Designing a nanobody against a Rathayibacter DUF7882 protein

The target is a DUF7882 domain-containing protein from Rathayibacter, possibly just one domain of it. Its site spans two helical stretches and neighbouring loops, where arginines lie among leucines and a valine.

Target sequence: MIFGAWRRRIVFDDRTLTHLRVALRTRMERGASFRLTWSTAGDGGYRSQAILVHPGSVLEYRFDGHHADLLNRAWLRELLGPTLSRDMVLTAEPV

Starting nanobody: EVQLLESGGGLVQPGGSLRLSCAASGRTNNILFEAWFRQAPGKERELVSEIFAGEYIYYADSVKGRFTISRDNSKNTLYLQMNSLKPEDTAVYYCNADLFYSDDQPDYWGQGTLVTVSS

The predicted pose of the binder on its target:
């Protein structure tokens, strides 16, 4: 995923990126502004990272392979959440 | 508070075509997920196709290239265009919808429409 005017590269696997594309676009089309937060592994533990997303944010989605897999409805419900204003927290895909 | 009504089923010859419709009524503005399922006699209900947020489309391998899912937002109607029909497509077809911001119920089902593919 490429984000913002400085074209920051944020790497997710294709399945995660497929679900994020759906969730981010859905909130942005509804006029939401929110943080997307995720964790990355680093020395001594995990680091939390965040970006501010709003309807005018520039996002490009780049996939390494095919992404015609079935979407996880429970995962999308978690990402989209009960309101448009809460943070979007990326967690592991639920079973 | 959402009601789904399927139509367009019937008897058709192998190689024929049908278009199924699913009209949604009630509080439909939060529907993000829509799907067609089918259940053949003596078998479990299976996913045929789904569409998420009007854009992300999935087809089961058994129908890929023959079936097309689509939506008319002005009519709140989901379609399934079924081409090159085979006897193994014989089933009751169900419409399914899932809401984004539901307090009461996560999803809704229609009553089904029968498709019979036979000589």
């Amino acid at each position: 995923m490429i984000f913002g005017a400085w074209r920051r590269r944020i790497v997710f696997d294709d399945r995660t990126l497929t679900h994020l594309r759906v969730a981010l676009r859905t909130r942005m089309e509804r006029g939401a502004s929110f943080r997307l937060t995720w964790s990355t592994a680093g020395d001594g533990g995990y680091r939390s990272q965040a970006i501010l997303v709003h309807p005018g944010s520039v996002l490009e989605y780049r996939f390494d392979g095919h992404h015609a897999d079935l979407l996880n409805r429970a995962w999308l419900r978690e990402l989209l959440g009960p309101t448009l204003s809460r943070d979007m927290v990326l967690t592991a895909e639920p079973v | 508070e959402v009601q789904l009504l399927e139509s367009g089923g019937g008897l058709v010859q192998p190689g024929g075509s049908l278009r199924l419709s699913c009209a949604a009524s009630g509080r439909t503005n939060n529907i993000l997920f829509e799907a067609w399922f089918r259940q053949a006699p003596g078998k479990e209900r299976e996913l045929v196709s789904e569409i998420f947020a009007g854009e992300y489309i999935y087809y089961a391998d058994s129908v890929k290239g023959r079936f097309t899912i689509s939506r008319d937002n002005s009519k709140n109607t989901l379609y399934l265009q079924m081409n090159s029909l085979k006897p193994e497509d014989t089933a009751v077809y169900y419409c399914n919808a899932d809401l984004f911001y539901s307090d009461d119920q996560p999803d809704y089902w229609g009553q089904g429409t029968l498709v019979t593919v036979s000589s």

Every structure and binding outcome here is a computer prediction, not a measurement. Numbering runs sequentially along each chain, without an antibody scheme. Each round alters the parent sequence, the best binder so far.

Round 1 swaps L to I at position 32, F to L at 100 and Q to W at 105. The binder's L32 grazes target T26, R30 and L80, F100 packs on L80 and L84, and Q105 has no steady partner. What is the effect on binding?

Prediction: Neutral. The smaller L100 keeps only target L80, I32 still just grazes, and W105 finds no partner. Binder L99 loses its backbone hydrogen bond to target R77, apparently at little cost. The parent stays.

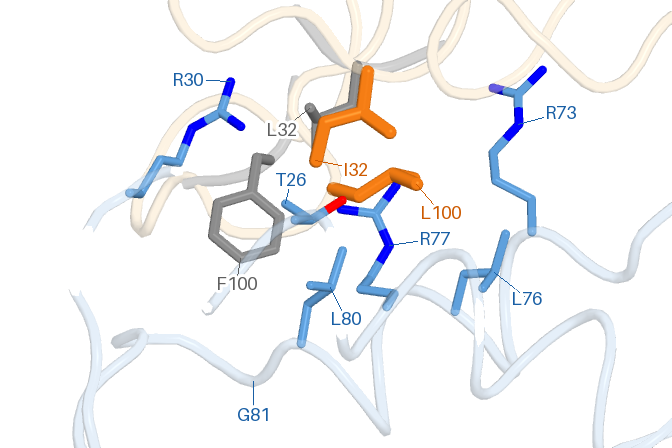
F to L at 100 and L to I at 32 near target T26, R30 and L80, with old side chains gray, new ones orange and target residues blue. Dashes in these pictures mark polar contacts in a single prediction; the description keeps to bonds found in a majority of the models.

Round 2 swaps Y to T at position 56 and D to R at 98. Y56, in CDR2, hydrogen-bonds to target R21 and R25, while D98, in CDR3, forms salt bridges with R73 and R77. Does this hurt or help binding?

Prediction: It hurts badly, and no reliable pose emerges. An arginine facing two target arginines probably repels them, though losing the tyrosine could matter as much.

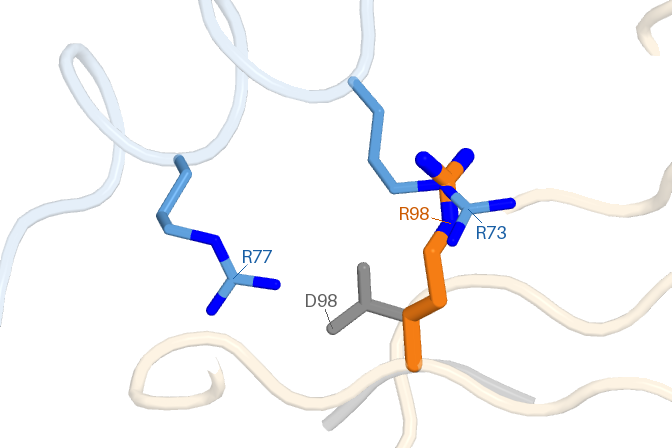
D to R at 98, laid onto the earlier pose, beside target R73 and R77.

Round 3 swaps N to F at position 29, F to L at 33 and F to L at 100. N29 brushes target R30, F33 rests on R73, and F100 on L80 and L84. Does the variant outperform the parent?

Prediction: No, they perform alike, so the parent stays. F29 makes a backbone hydrogen bond to target R30, L33 holds R73, and L100 moves to R73, L76 and R77. Gains and losses seem to cancel.

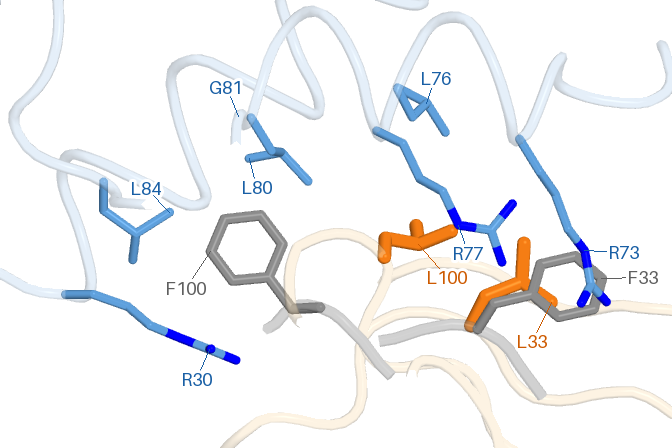
F to L at 100 and 33, with target R73, L76, R77 and L80.

Round 4 swaps F to P at position 33 and F to L at 52. F33 lies against target R73, and F52 against V22, L71, L76 and L80. Does the variant bind more or less avidly?

Prediction: Far less avidly, with no trustworthy pose. Proline may distort the binder's strand at the end of CDR1, but the two swaps cannot be separated.

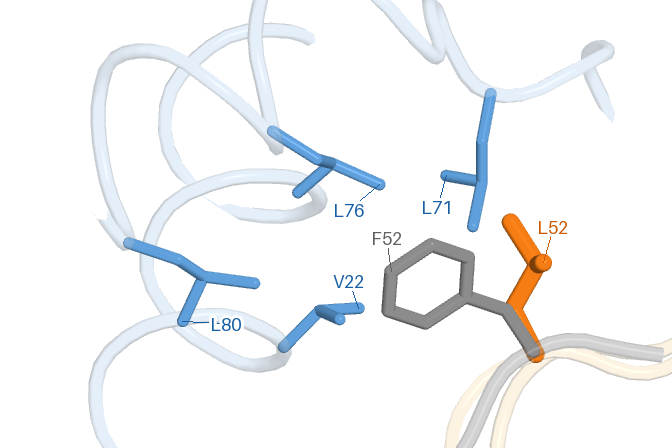
F to L at 52, laid onto the earlier pose, among target V22, L71, L76 and L80.

Round 5 swaps F to I at position 52, Y to A at 58 and D to N at 107. F52 covers that hydrophobic patch, Y58 packs on target L70, and D107 pairs with R73. Is the binder likely to become stickier?

Prediction: Yes, much stickier, and this becomes the parent. I52 packs on target L71 and L76, A58 on D69 and L70, and N107 gives up the salt bridge. Binder E50 and Y56 gain hydrogen bonds to the target backbone at L71 and D69, respectively. Smaller side chains may let CDR2 settle closer to that loop.

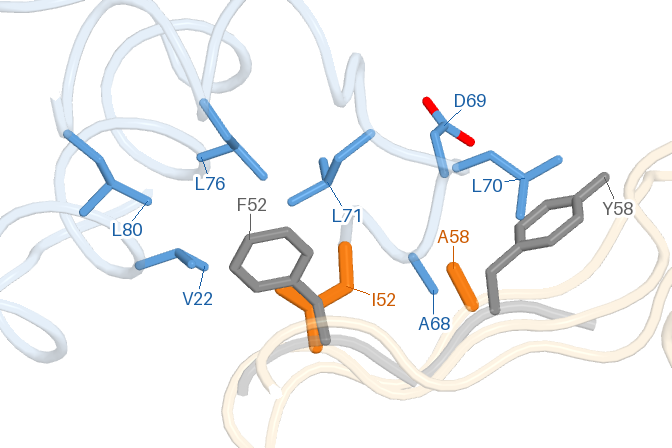
F to I at 52 and Y to A at 58, with target D69, L70, L71 and L76.

Round 6 swaps A to S at position 58 and L to A at 99. A58 sits against target D69 and L70, and the backbone of L99 bonds to R77. What is the effect on binding?

Prediction: Strongly negative. A99 loses its contact, and S58 keeps only target L70. Binder L47 and E50 lose their packing on L70, and E50 its bond to L71. A polar hydroxyl may unsettle this hydrophobic corner, although position 99 could contribute.

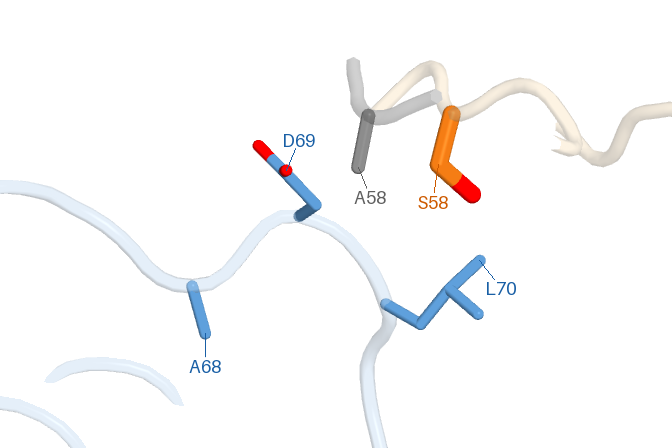
A to S at 58 beside target A68, D69 and L70.

Round 7 swaps I to L at position 31, E to F at 55 and Q to W at 105. I31 and Q105 have no steady partners, while E55 pairs with target R25 but lies near the like-charged E29. Does this hurt or help?

Prediction: It helps, giving a new parent. F55 packs on target R21, V22 and R25, W105 on R77 and L80, and L31 skims R30. Rings can lie along arginine side chains, and removing the glutamate plausibly relieves repulsion. The same tryptophan found no partner in round 1, so context seems to matter.

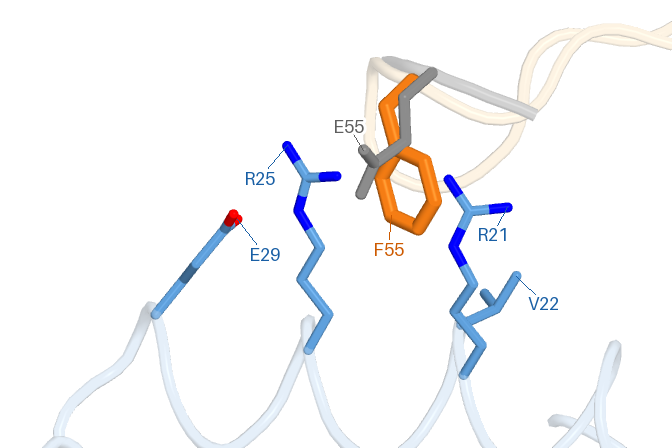
E to F at 55 with target R21, V22, R25 and E29.

Round 8 swaps Y to D at position 56, Y to W at 59 and S to A at 102. Y56 now packs on target T18, V22, A68 and L71 and bonds to the backbone of H67 and D69. Y59 grazes A68 and L70, and S102 has no steady contact. Does the variant outperform the parent?

Prediction: No, it falls far short, without a dependable pose. A short, charged aspartate seems a poor substitute for a ring among mostly nonpolar neighbours.

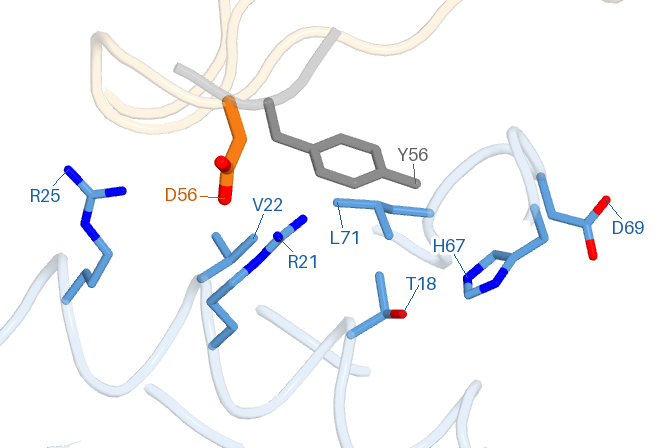
Y to D at 56 with target T18, V22, H67, D69 and L71.

Round 9 swaps Y to I at position 56 and N to Y at 107. Y56 spans the target's helix at V22 and loop at D69, while N107 only brushes R73. Is binding more or less avid?

Prediction: Much less avid, and the pose is uncertain. Isoleucine is hydrophobic but lacks tyrosine's reach and hydroxyl. The added bulk at 107 may also interfere.

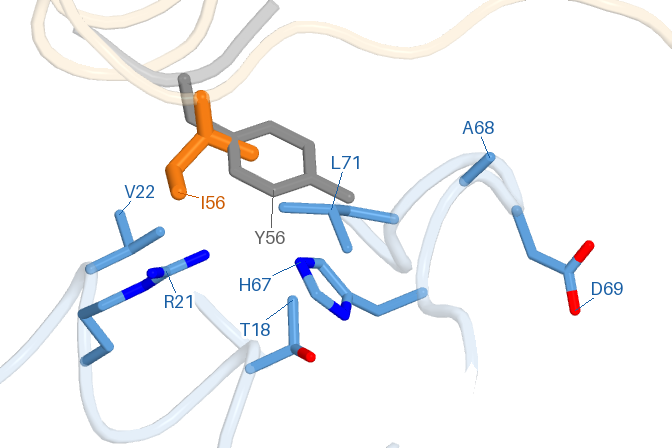
Y to I at 56 with target T18, V22, A68, D69 and L71.

Round 10 swaps I to L at position 52 and F to L at 55. I52 contacts target L71 and L76, and F55 covers R21, V22 and R25. Is the binder likely to become stickier?

Prediction: No, far less sticky, with no convincing pose. Both swaps keep hydrophobic character, so shape may be the issue when these neighbours change together.

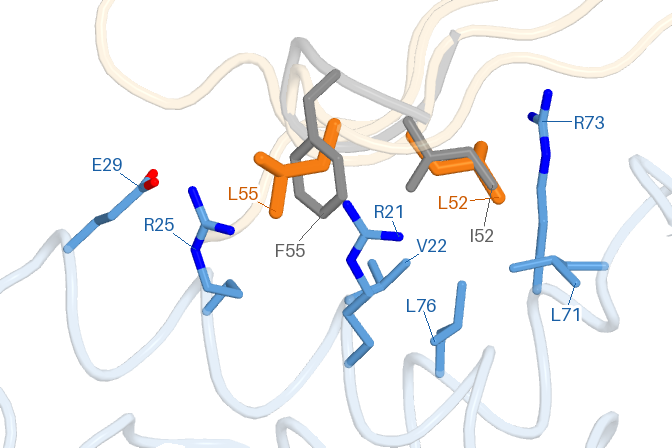
I to L at 52 and F to L at 55, with target R21, V22, R25, L71 and L76.

Round 11 swaps N to Q at position 96 and W to L at 105. N96 hydrogen-bonds to target R73, and W105 lies on R77 and L80. What is the effect on binding?

Prediction: Neutral, and the parent stays. Q96 preserves the bond, and L105 retains target R77 but not L80. A longer amide and a smaller hydrophobic group apparently suffice.

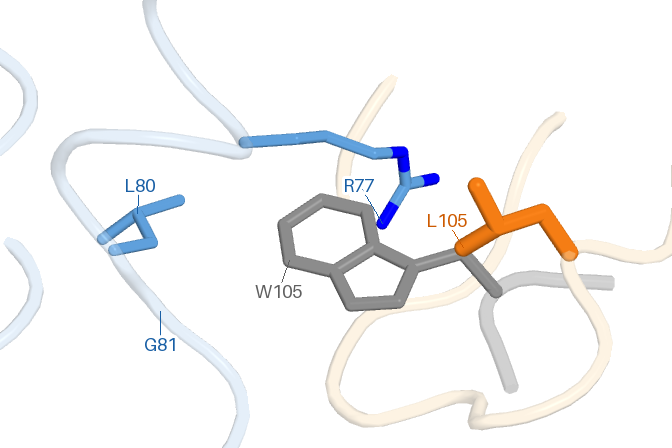
W to L at 105 near target R77, L80 and G81.

Round 12 swaps D to Q at position 98 and D to G at 103. D98 forms salt bridges with target R73 and R77, and D103 grazes P82. Does this hurt or help?

Prediction: It helps, and the variant becomes the parent. Q98 hydrogen-bonds to both arginines, so a negative charge appears unnecessary. G103 bonds backbone to backbone with target P82, and the binder's F100 backbone bonds to R30. Glycine's flexibility may let CDR3 fit more closely, though neither swap is tested alone.

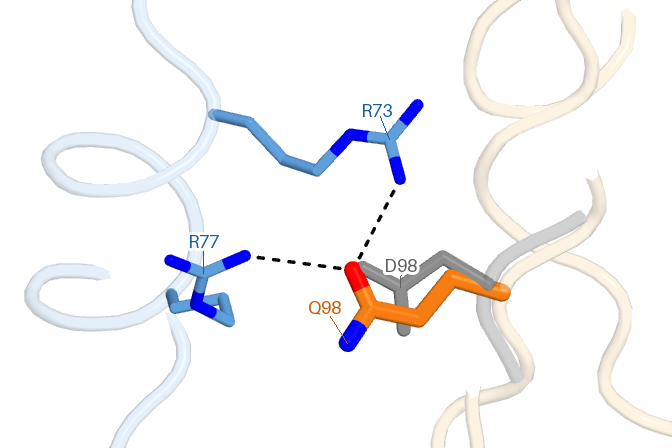
D to Q at 98 beside target R73 and R77.

Round 13 swaps N to Y at position 30, I to F at 52 and Y to R at 56. N30 skims target R30, I52 meets L71 and L76, and Y56 packs around V22 and L71 while bonding to D69. Does the variant outperform the parent?

Prediction: No, it underperforms severely, and no reliable pose is found. Phenylalanine at 52 was accommodated in the starting design, so suspicion falls more on placing a positive charge at 56, near an arginine-rich helix.

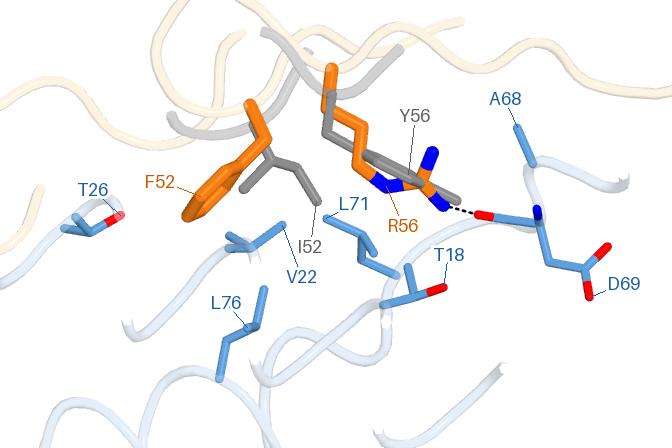
Y to R at 56 and I to F at 52, with target T18, V22, D69, L71 and L76.

Round 14 swaps I to L at position 52, Y to H at 59 and G to Q at 103. I52 packs on target L71 and L76, Y59 brushes A68 and L70, and G103 bonds to P82. Is binding more or less avid?

Prediction: About equally avid, leaving the parent in place. L52 keeps target L71, H59 stays peripheral, and Q103 packs on P82. Leucine can thus be tolerated at 52, suggesting that its companion swaps mattered in rounds 4 and 10.

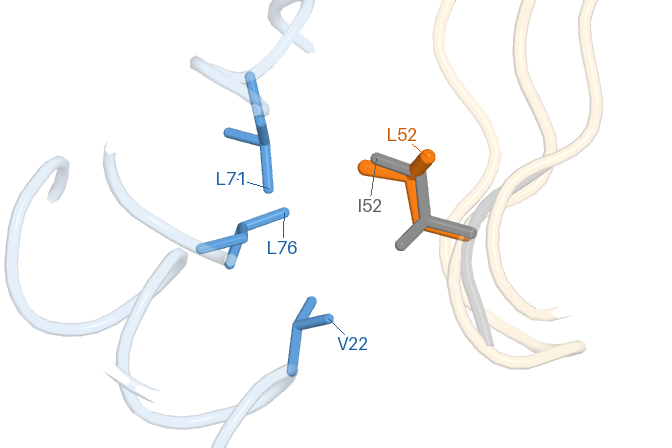
I to L at 52 with target V22, L71 and L76.

Round 15 swaps Y to V at position 56, I to F at 57 and S to A at 102. Y56 bridges the target's helix and loop, I57 grazes A68, and S102 grazes P82 and T83. Is the binder likely to become stickier?

Prediction: No, less sticky. V56 holds only target L71, while F57 and A102 remain marginal. The lost packing and hydrogen bond at 56 offer the likeliest explanation.

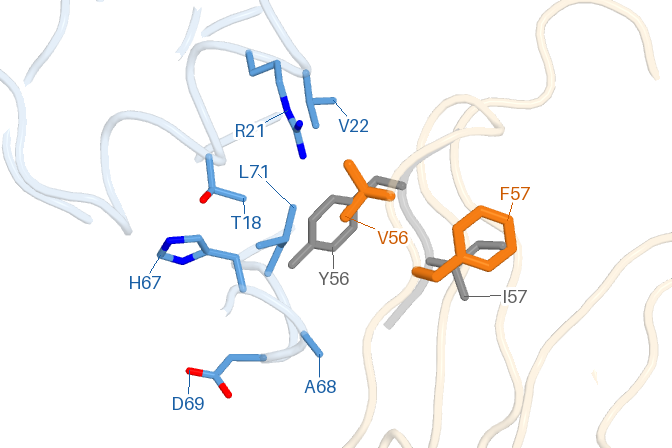
Y to V at 56 and I to F at 57, with target T18, V22, A68, D69 and L71.

Round 16 swaps Y to N at position 56 and A to K at 58. Both old residues meet target D69, with Y56 also covering T18, V22, A68 and L71, and A58 touching L70. What is the effect on binding?

Prediction: Strongly negative, and the pose shifts. N56 keeps the D69 bond but packs only on L71. K58 touches target L70, yet binder L47 and E50 lose it, as in round 6. Lysine may fit this corner poorly, and asparagine covers less than a ring.

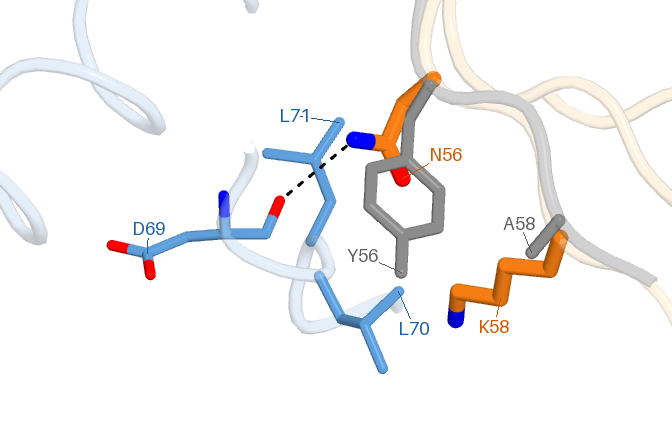
Y to N at 56 and A to K at 58, with the old binder laid onto the new pose, near target D69, L70 and L71.

Round 17 swaps N to V at position 30, I to L at 52 and Y to F at 56. N30 skims target R30, I52 rests on L71 and L76, and Y56 combines packing with its bond to D69. Does this hurt or help?

Prediction: It hurts greatly. F56 still packs on target T18, V22 and L71 but loses A68 and the hydrogen bond. V30 remains marginal, and L52 keeps only L71, as it did without penalty in round 14. That points toward the missing hydroxyl, without isolating it.

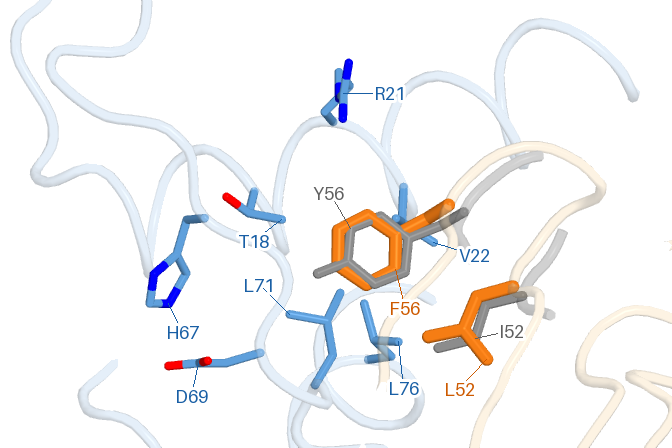
Y to F at 56 and I to L at 52, with target T18, V22, D69, L71 and L76.

Round 18 swaps A to S at position 53, S to K at 102 and G to D at 103. A53 brushes target V22 and T26, S102 brushes P82 and T83, and G103 bonds to P82. Does the variant outperform the parent?

Prediction: No, they perform alike, and the parent stays. S53 gains a hydrogen bond to target T26, K102 merely grazes P82, and D103 loses contact. The gain in CDR2 may offset losses in CDR3.

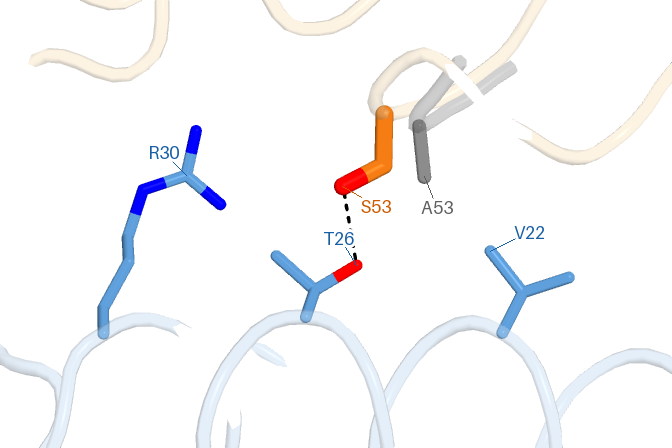
A to S at 53 with target V22, T26 and R30.

Round 19 swaps F to L at position 33 and W to D at 105. F33 packs on target R73 and L76, and W105 on R77 and L80. Is binding more or less avid?

Prediction: Less avid. L33 keeps only target R73, D105 finds no partner, and the binder's backbone bonds from F100 and G103 disappear. Since leucine at 33 was tolerated in round 3, the aspartate's lost packing is the likelier cause.

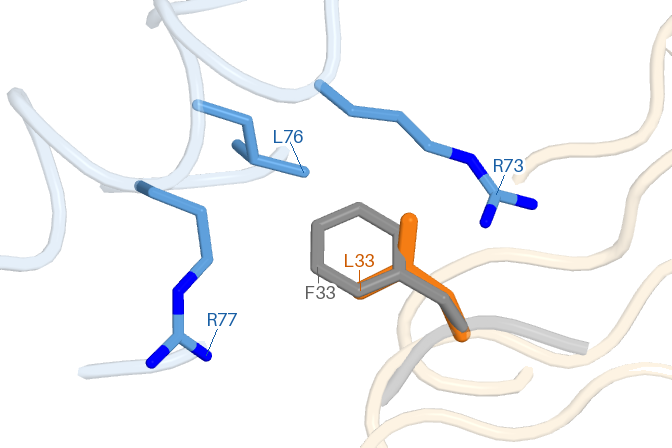
F to L at 33 with target R73, L76 and R77.

The best design is the round 12 variant, which also carries the swaps from rounds 5 and 7. It has a confidently modelled interface and is predicted to bind far better than the start.

Final nanobody: EVQLLESGGGLVQPGGSLRLSCAASGRTNNLLFEAWFRQAPGKERELVSEIIAGFYIAYADSVKGRFTISRDNSKNTLYLQMNSLKPEDTAVYYCNAQLFYSGDWPNYWGQGTLVTVSS

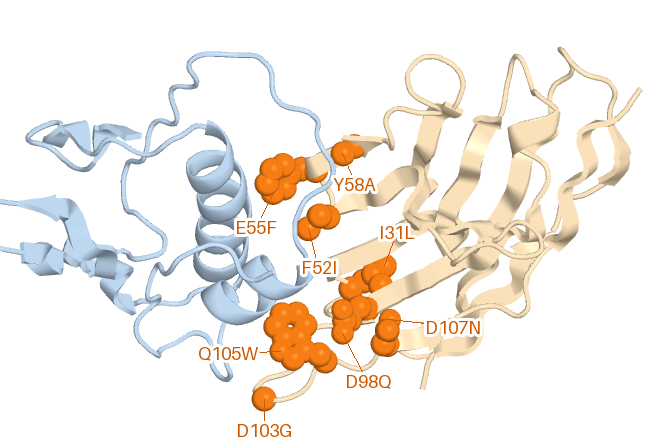
The final complex, target pale blue and binder pale orange, with side chains that differ from the start as orange spheres.

What does this target want from a binder? The predictions favor a closely fitted CDR2. Tyrosine at 56 packs between the target's helix and loop and bonds to the D69 backbone; every variant replacing it fares worse, though always alongside other swaps. Around it, they favor isoleucine at 52 against target L71 and L76, phenylalanine at 55 along R21, V22 and R25, and alanine at 58, with binder L47 and E50 also packing on target L70.

On the other side, they favor hydrogen-bonding amides at 96 and 98 for target R73 and R77, and hydrophobic side chains at 33, 100 and 105 against the helix running from R73 to L80. Glycine suits 103 but is replaceable. They argue against removing the ring or hydroxyl at 56, serine or lysine at 58, proline at 33, arginine at 98 and aspartate at 105. Despite the site's many arginines, the modelled gains come with fewer acidic side chains on the binder, and with packing and hydrogen bonds in their place.